# Mutating a nanobody against a tetratricopeptide repeat protein

The target was a tetratricopeptide repeat protein from Oscillatoriophycideae.

Target sequence: MAACNNAETLAPNDLNIKDSRGLVRALTGDNKGAIEDFQAFIQGTNNREAEERRQSWINDLENNQNPFTSEELDKLKKESESN

Starting nanobody, numbered sequentially rather than by an antibody scheme: DVQLVESGGGLVQAGGSLRVSCAASGRTSSLYAMGWFRQAPGKEREFVAAIELSGGGTYYADSVKGRFTISRDSAKNTVYLQMNSLKPEDTAVYYCAATTEDDIAGFLLGLGDYYWGQGTQVTVSS

Folding the sequences together gives this model.
Amino acid sequence: MAACNNAETLAPNDLNIKDSRGLVRALTGDNKGAIEDFQAFIQGTNNREAEERRQSWINDLENNQNPFTSEELDKLKKESESN
Amino acid sequence: DVQLVESGGGLVQAGGSLRVSCAASGRTSSLYAMGWFRQAPGKEREFVAAIELSGGGTYYADSVKGRFTISRDSAKNTVYLQMNSLKPEDTAVYYCAATTEDDIAGFLLGLGDYYWGQGTQVTVSS
């Protein structure tokens, strides 16, 4: 087994979408797994905006809605640019 | 620098098949993943399929699972998307993308500064 799957990598802080297993799961049709990962993230963070964002994504996934609209992606991109 | 050239797009009847390809040239040894995105008129660009160039991990949007297959020819730095059981909803410009970043989630979201092809039109008529 040669390949390393980055879906299990430790997620950095609340605005970093890299290596997030929940994001990959949401984008590949595993909504239940994505919701579980986002809920775990919420319980492990103290950042109110990160909690609200993941909760919004969970709500969309529960209603079979795509949380990653152009508007949401623009927000994520602008927040990463504060780097 | 990396250049991506798509080919293979065209017009096909619903239920038919089409294969698109993306040839990468330039400094390709640094590439981590390649993939396909699509954008229909009036809709947002969406992830379709991706492949990790080390280890061969593959990822598919739910809407194409079981119908589309991504593969690569490592000798040619070329990635293919075999599209079977095509539906009118698959009509879009298909873009090849490539990343040097070890961040598959970001790539599937399309958030980074990736290499992009100019796109190839796929039209599925009923």

Every structure and effect described here came from computational prediction, not from measurement.

## Design 1: D102L and D103Q

Two acidic residues in the binder's CDR3 loop were replaced: Asp102, which had no steady contact, and Asp103, which lay against target Lys18. If tested, this design was expected to come out behind the starting nanobody, which remained the incumbent. No reliable binding arrangement emerged. Losing negative charge near the lysine may have hurt, but neither mutation was isolated.

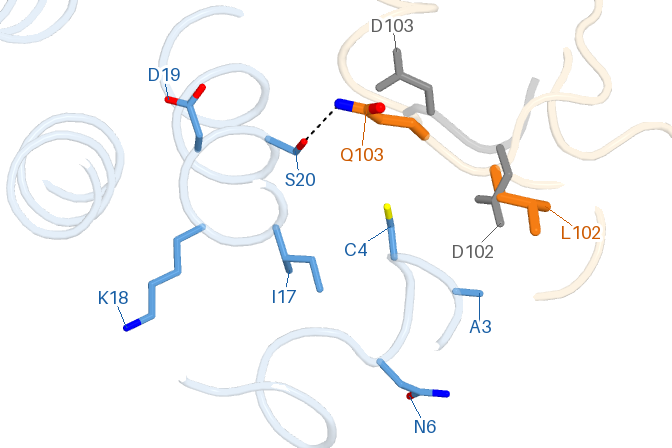
D102L and D103Q near target Ile17, Lys18 and Asp19, with old side chains gray, new ones orange and target residues blue. These views use one predicted model apiece and draw its polar contacts as dashes; a bond that most other predictions lack is treated as absent in the text.

## Design 2: Y32N and E52L

Neither binder Tyr32 in CDR1 nor Glu52 in CDR2 touched the target consistently. Under Y32N and E52L, predicted affinity went down sharply. The nanobody could not be placed with confidence, so contacts offered no explanation; perhaps one of these residues supported the binding loops.

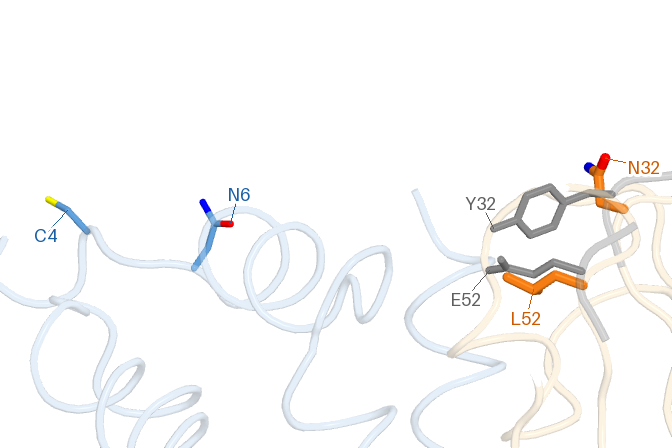
Y32N and E52L with target Cys4 and Asn6.

## Design 3: D103G and G106A

In CDR3, D103G removed the side chain that met target Lys18, while G106A added a methyl group where there was no steady contact. The computed call was roughly flat binding, and the incumbent stayed.

Neither new residue engaged the target, but the binder shifted. Its Tyr59 and Lys65 let go of target Thr28, which instead met binder Phe47 and formed a backbone hydrogen bond with binder Asp62. Binder Glu101 also gained a salt bridge to target Lys18. Gains and losses plausibly cancelled.

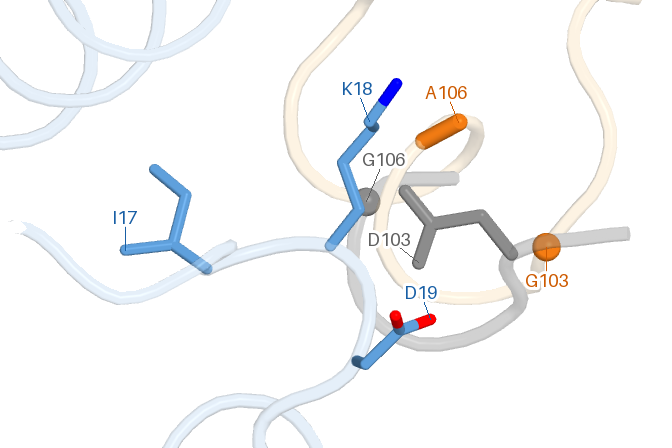
D103G and G106A with target Ile17, Lys18 and Asp19.

## Design 4: L111I

Binder Leu111 in CDR3 rested on Leu76 and Lys77 of a target helix. The prediction was that L111I strengthened binding, and this design became the incumbent. Ile111 kept both partners and added target Leu73, although binder Tyr59 lost contact with target Thr28. Isoleucine branches closer to the backbone than leucine, a shape that probably fitted this hydrophobic helix face better.

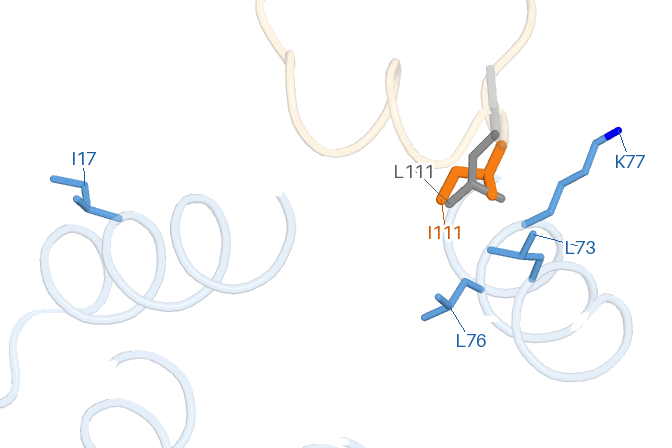
L111I with target Leu73, Leu76 and Lys77.

## Design 5: I111T

I111T put threonine in place of the isoleucine spanning target Leu73, Leu76 and Lys77. Computed against the incumbent, the outcome was negative for binding. Thr111 reached only Leu73. Threonine branches at the same carbon but is smaller and polar, suggesting that the site needed nonpolar bulk as well as shape.

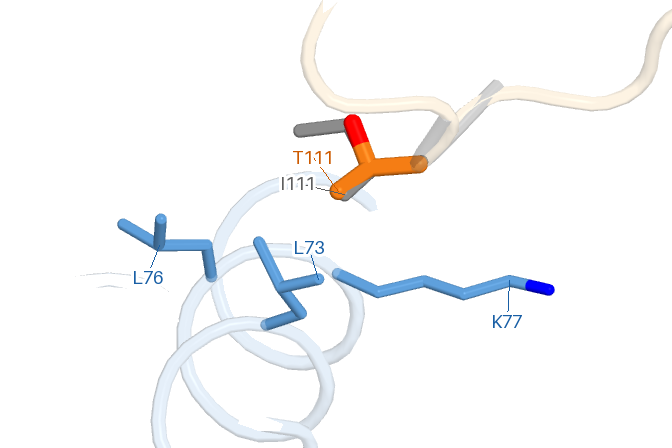
I111T with target Leu73, Leu76 and Lys77.

## Design 6: G106Y

Binder Gly106, without a steady target partner, became a large aromatic residue. In a test, G106Y was expected to trail the incumbent. Tyr106 did reach target Leu15 and Ser80, but those contacts may not have repaid the cost of fitting a ring where flexible glycine had been.

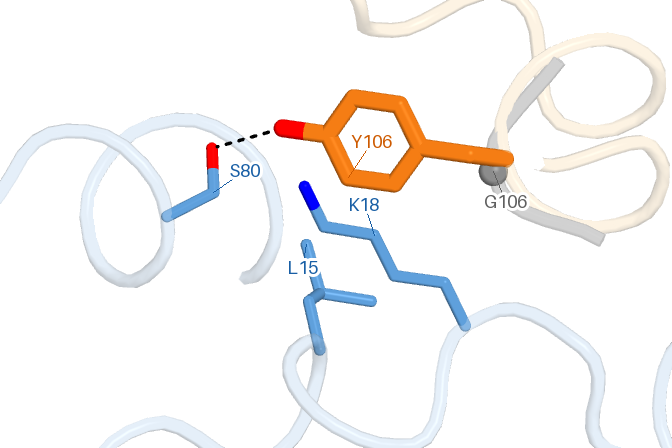
G106Y with target Leu15, Lys18 and Ser80.

## Design 7: T100R, G112L and D113N

These mutations replaced three CDR3 residues, Thr100, Gly112 and Asp113, that lacked lasting target contacts. With all three, modelled affinity went up, and they joined Ile111 in the incumbent. The new residues made no steady contacts either, leaving the gain unexplained at the interface. A less flexible loop or a more positive net charge might have contributed.

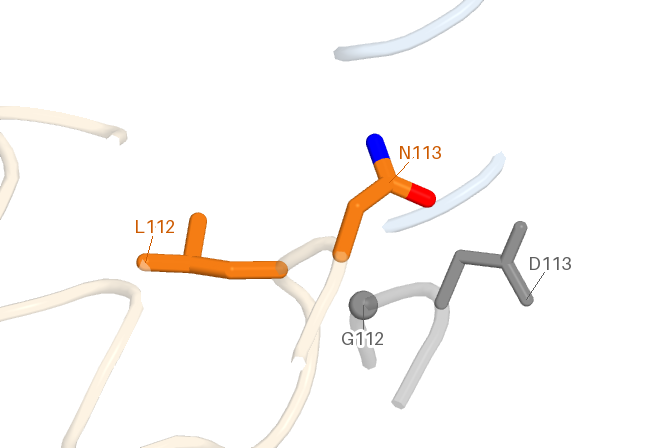
G112L and D113N, with no target residue near enough to draw.

## Design 8: L112G

L112G returned binder Leu112, which had no steady target partner, to glycine while keeping Arg100 and Asn113. The predicted call was that binding was down. Gly112 found no partner either. This reversal isolated a benefit of leucine, which was retained and may have acted indirectly by restricting the shapes CDR3 could adopt.

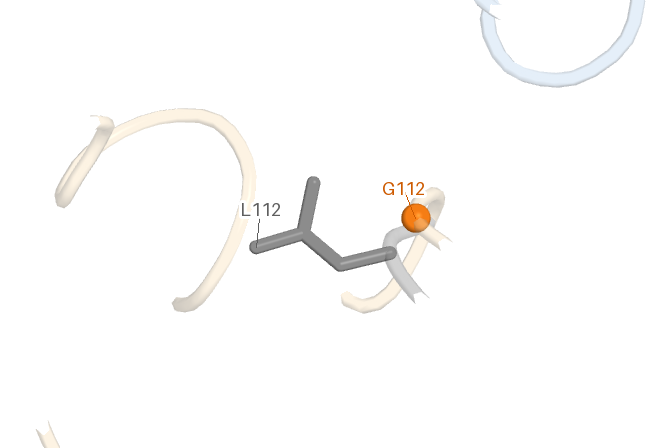
L112G, with no target residue near enough to draw.

## Design 9: E52W, Y59W and I111V

In the binder's CDR2, Glu52 grazed target Ala3 and Tyr59 leaned on target Val24; in CDR3, Ile111 covered target Leu73, Leu76 and Lys77. The forecast was that two tryptophans and a valine in their places weakened binding greatly. No dependable complex was obtained. The larger rings may have crowded CDR2, or valine may have fallen short of the helix.

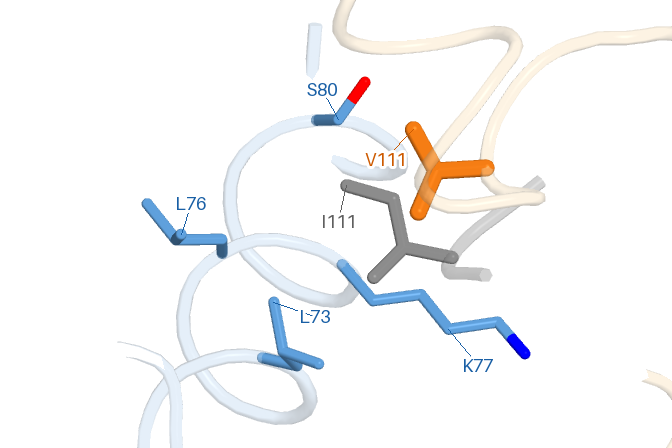
I111V with target Leu73, Leu76, Lys77 and Ser80.

## Design 10: G106Y and Y114G

G106Y returned, now paired with Y114G; neither Gly106 nor Tyr114 of CDR3 had a steady target contact. Computed against the incumbent, the outcome was positive for binding, and both mutations were carried forward.

Tyr106 now lay against target Leu23 and Ser80, and binder Asn113 gained a hydrogen bond to target Glu81, while Gly114 had no regular partner. In design 6, the tyrosine had met Leu15 rather than Leu23. Y114G, the mutations from design 7, or both may have let the loop seat the ring differently.

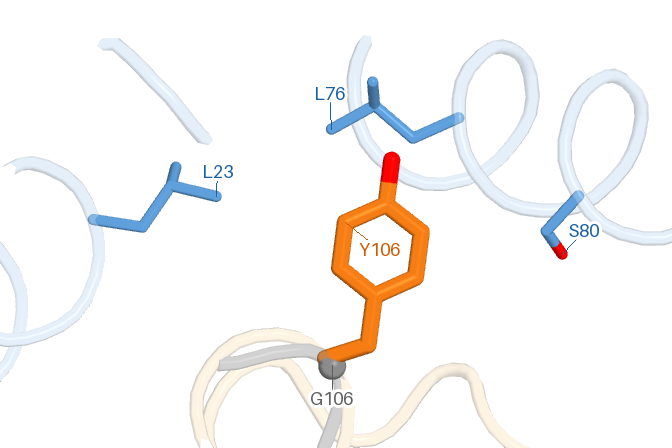
G106Y with target Leu23, Leu76 and Ser80.

## Design 11: Y106F, L108F and L109M

Three CDR3 residues changed together. Tyr106 had touched target Leu23 and Ser80, Leu108 target Val24 and Leu27, and Leu109 target Leu23, Leu27, Phe68 and Leu73. If tested, the design was expected to finish far behind the incumbent. Its placement on the target was uncertain. All three replacements were hydrophobic, so the trouble probably lay in shape or in the lost tyrosine hydroxyl.

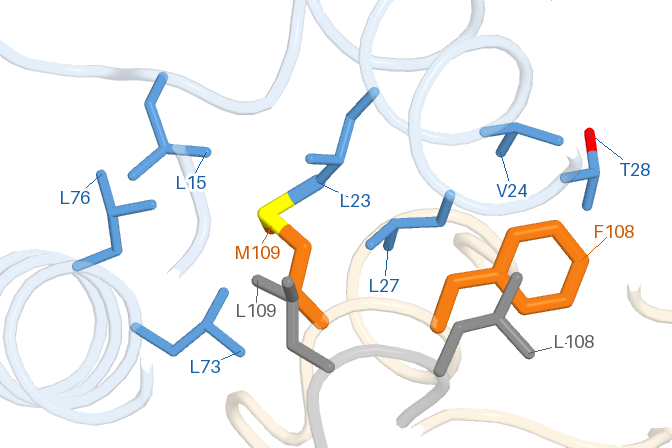
L108F and L109M with target Leu23, Val24, Leu27 and Leu73.

## Design 12: I104N and I111V

In CDR3, Ile104 only brushed target Val24, whereas Ile111 sat on target Leu73, Leu76 and Lys77. Under I104N and I111V, predicted affinity fell steeply, and no trustworthy binding geometry appeared. Polar asparagine may have disturbed the loop's own packing, and valine offered one carbon fewer to the helix. Valine had again arrived in company, so its share remained unknown.

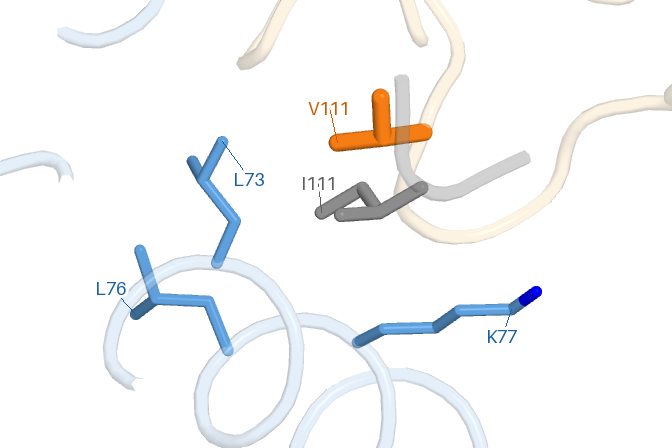
I111V with target Leu73, Leu76 and Lys77.

## Design 13: L108V and N113A

Binder Leu108 bridged target Val24 and Leu27, and binder Asn113 was hydrogen-bonded to target Glu81. The computed call for shortening both was much weaker binding. Val108 kept only Leu27, Ala113 lost the hydrogen bond, and binder Leu109 slipped off target Leu23. Thinner hydrophobic packing and the missing polar link could each have mattered.

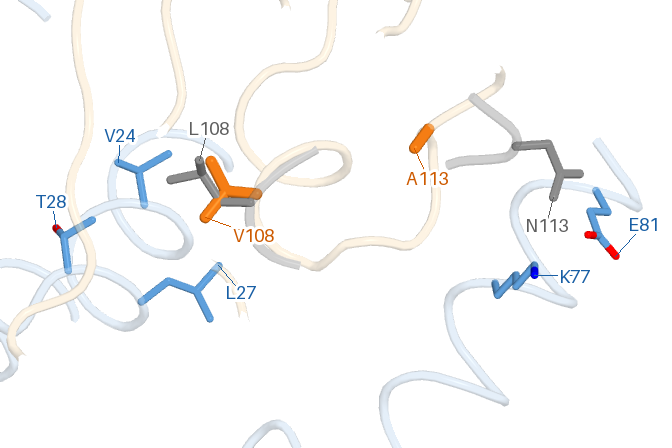
L108V and N113A with target Val24, Leu27 and Glu81.

## Design 14: Y106W and L109A

Y106W enlarged the binder ring beside target Leu23 and Ser80, while L109A trimmed the leucine nestled among target Leu23, Leu27, Phe68 and Leu73. The expectation was that the pair weakened binding severely. Trp106 traded Ser80 for target Leu76, Ala109 merely skimmed Leu27 and Leu73, and binder Asn113 lost its bond to target Glu81. Alanine likely left a hydrophobic hollow unfilled, though tryptophan may also have displaced the loop.

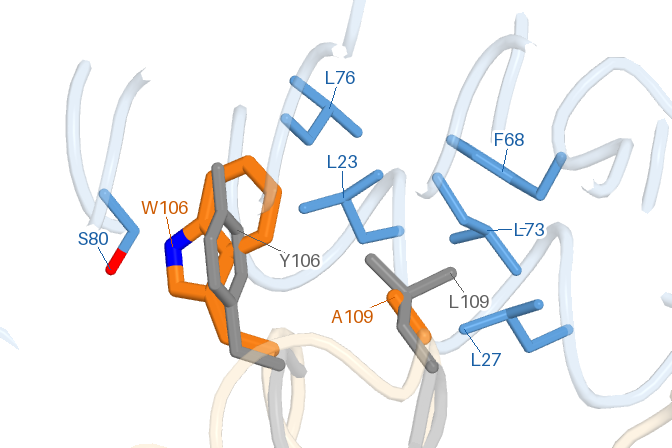
Y106W and L109A with target Leu23, Leu27, Phe68, Leu73 and Leu76.

## Design 15: A105H, Y106I and L109I

Binder Ala105 sat against target Ser20 and Leu23, Tyr106 against target Leu23 and Ser80, and Leu109 in the hydrophobic cluster around target Leu27. Computed against the incumbent, the triple mutation was strongly negative for binding. The new contacts could not be assigned reliably. Histidine may have been too bulky for alanine's space, or the isoleucines may have fitted poorly despite that residue's benefit at position 111.

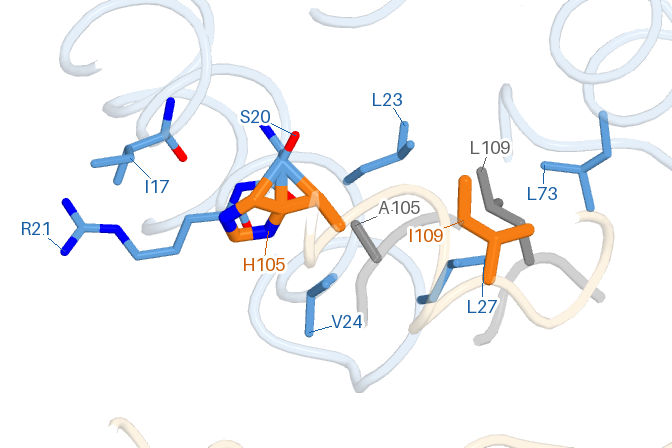
A105H and L109I with target Ser20, Leu23, Leu27 and Leu73.

## Design 16: L108F and I111F

Phenylalanine replaced both binder Leu108, on target Val24 and Leu27, and binder Ile111, on target Leu73, Leu76 and Lys77. Put to a test, this design was expected to land well behind the incumbent. No convincing complex formed in the prediction. One or both rigid rings were probably too large to sit against these helices.

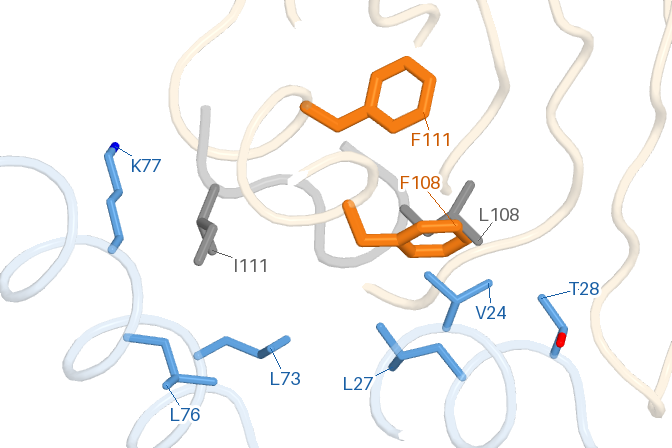
L108F and I111F with target Val24, Leu27, Leu73 and Leu76.

## The final design and what the target wanted

Design 10 was the overall best, carrying T100R, G106Y, L111I, G112L, D113N and Y114G. It was predicted to bind far better than the starting nanobody, through a confidently modelled interface.

Final sequence: DVQLVESGGGLVQAGGSLRVSCAASGRTSSLYAMGWFRQAPGKEREFVAAIELSGGGTYYADSVKGRFTISRDSAKNTVYLQMNSLKPEDTAVYYCAATREDDIAYFLLGILNGYWGQGTQVTVSS

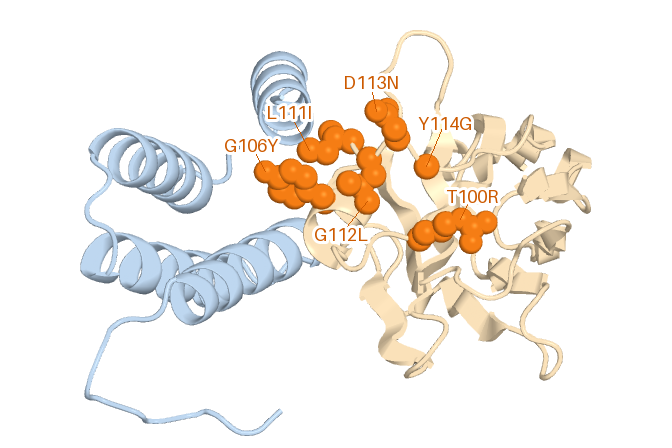
The whole final complex, with the target pale blue, the binder pale orange and side chains that differ from the start as orange spheres.

The predictions favored a CDR3 that laid closely fitted nonpolar side chains across the target's leucine-rich helices: small Ala105, leucines at 108 and 109, and isoleucine at 111. Tyr106 was favored only in the remodelled loop, and Leu112 beat glycine without any steady target contact.

Around this core, binder Tyr59 met target Val24 and binder Asp62 met target Gly29. Polar binder residues supplied hydrogen bonds, from Glu44 to target Ser70, Lys65 to the backbone of target Thr28, and Asn113 to target Glu81.

The predictions disfavored small, polar threonine at binder position 111, along with combinations that shrank, enlarged or reshaped Leu108 or Leu109, or put valine or phenylalanine at 111. Combinations replacing binder Glu52 or Ile104 also fared badly, although individual blame remained uncertain. Overall, they favored hydrophobic side chains of matching size and branching over added bulk alone.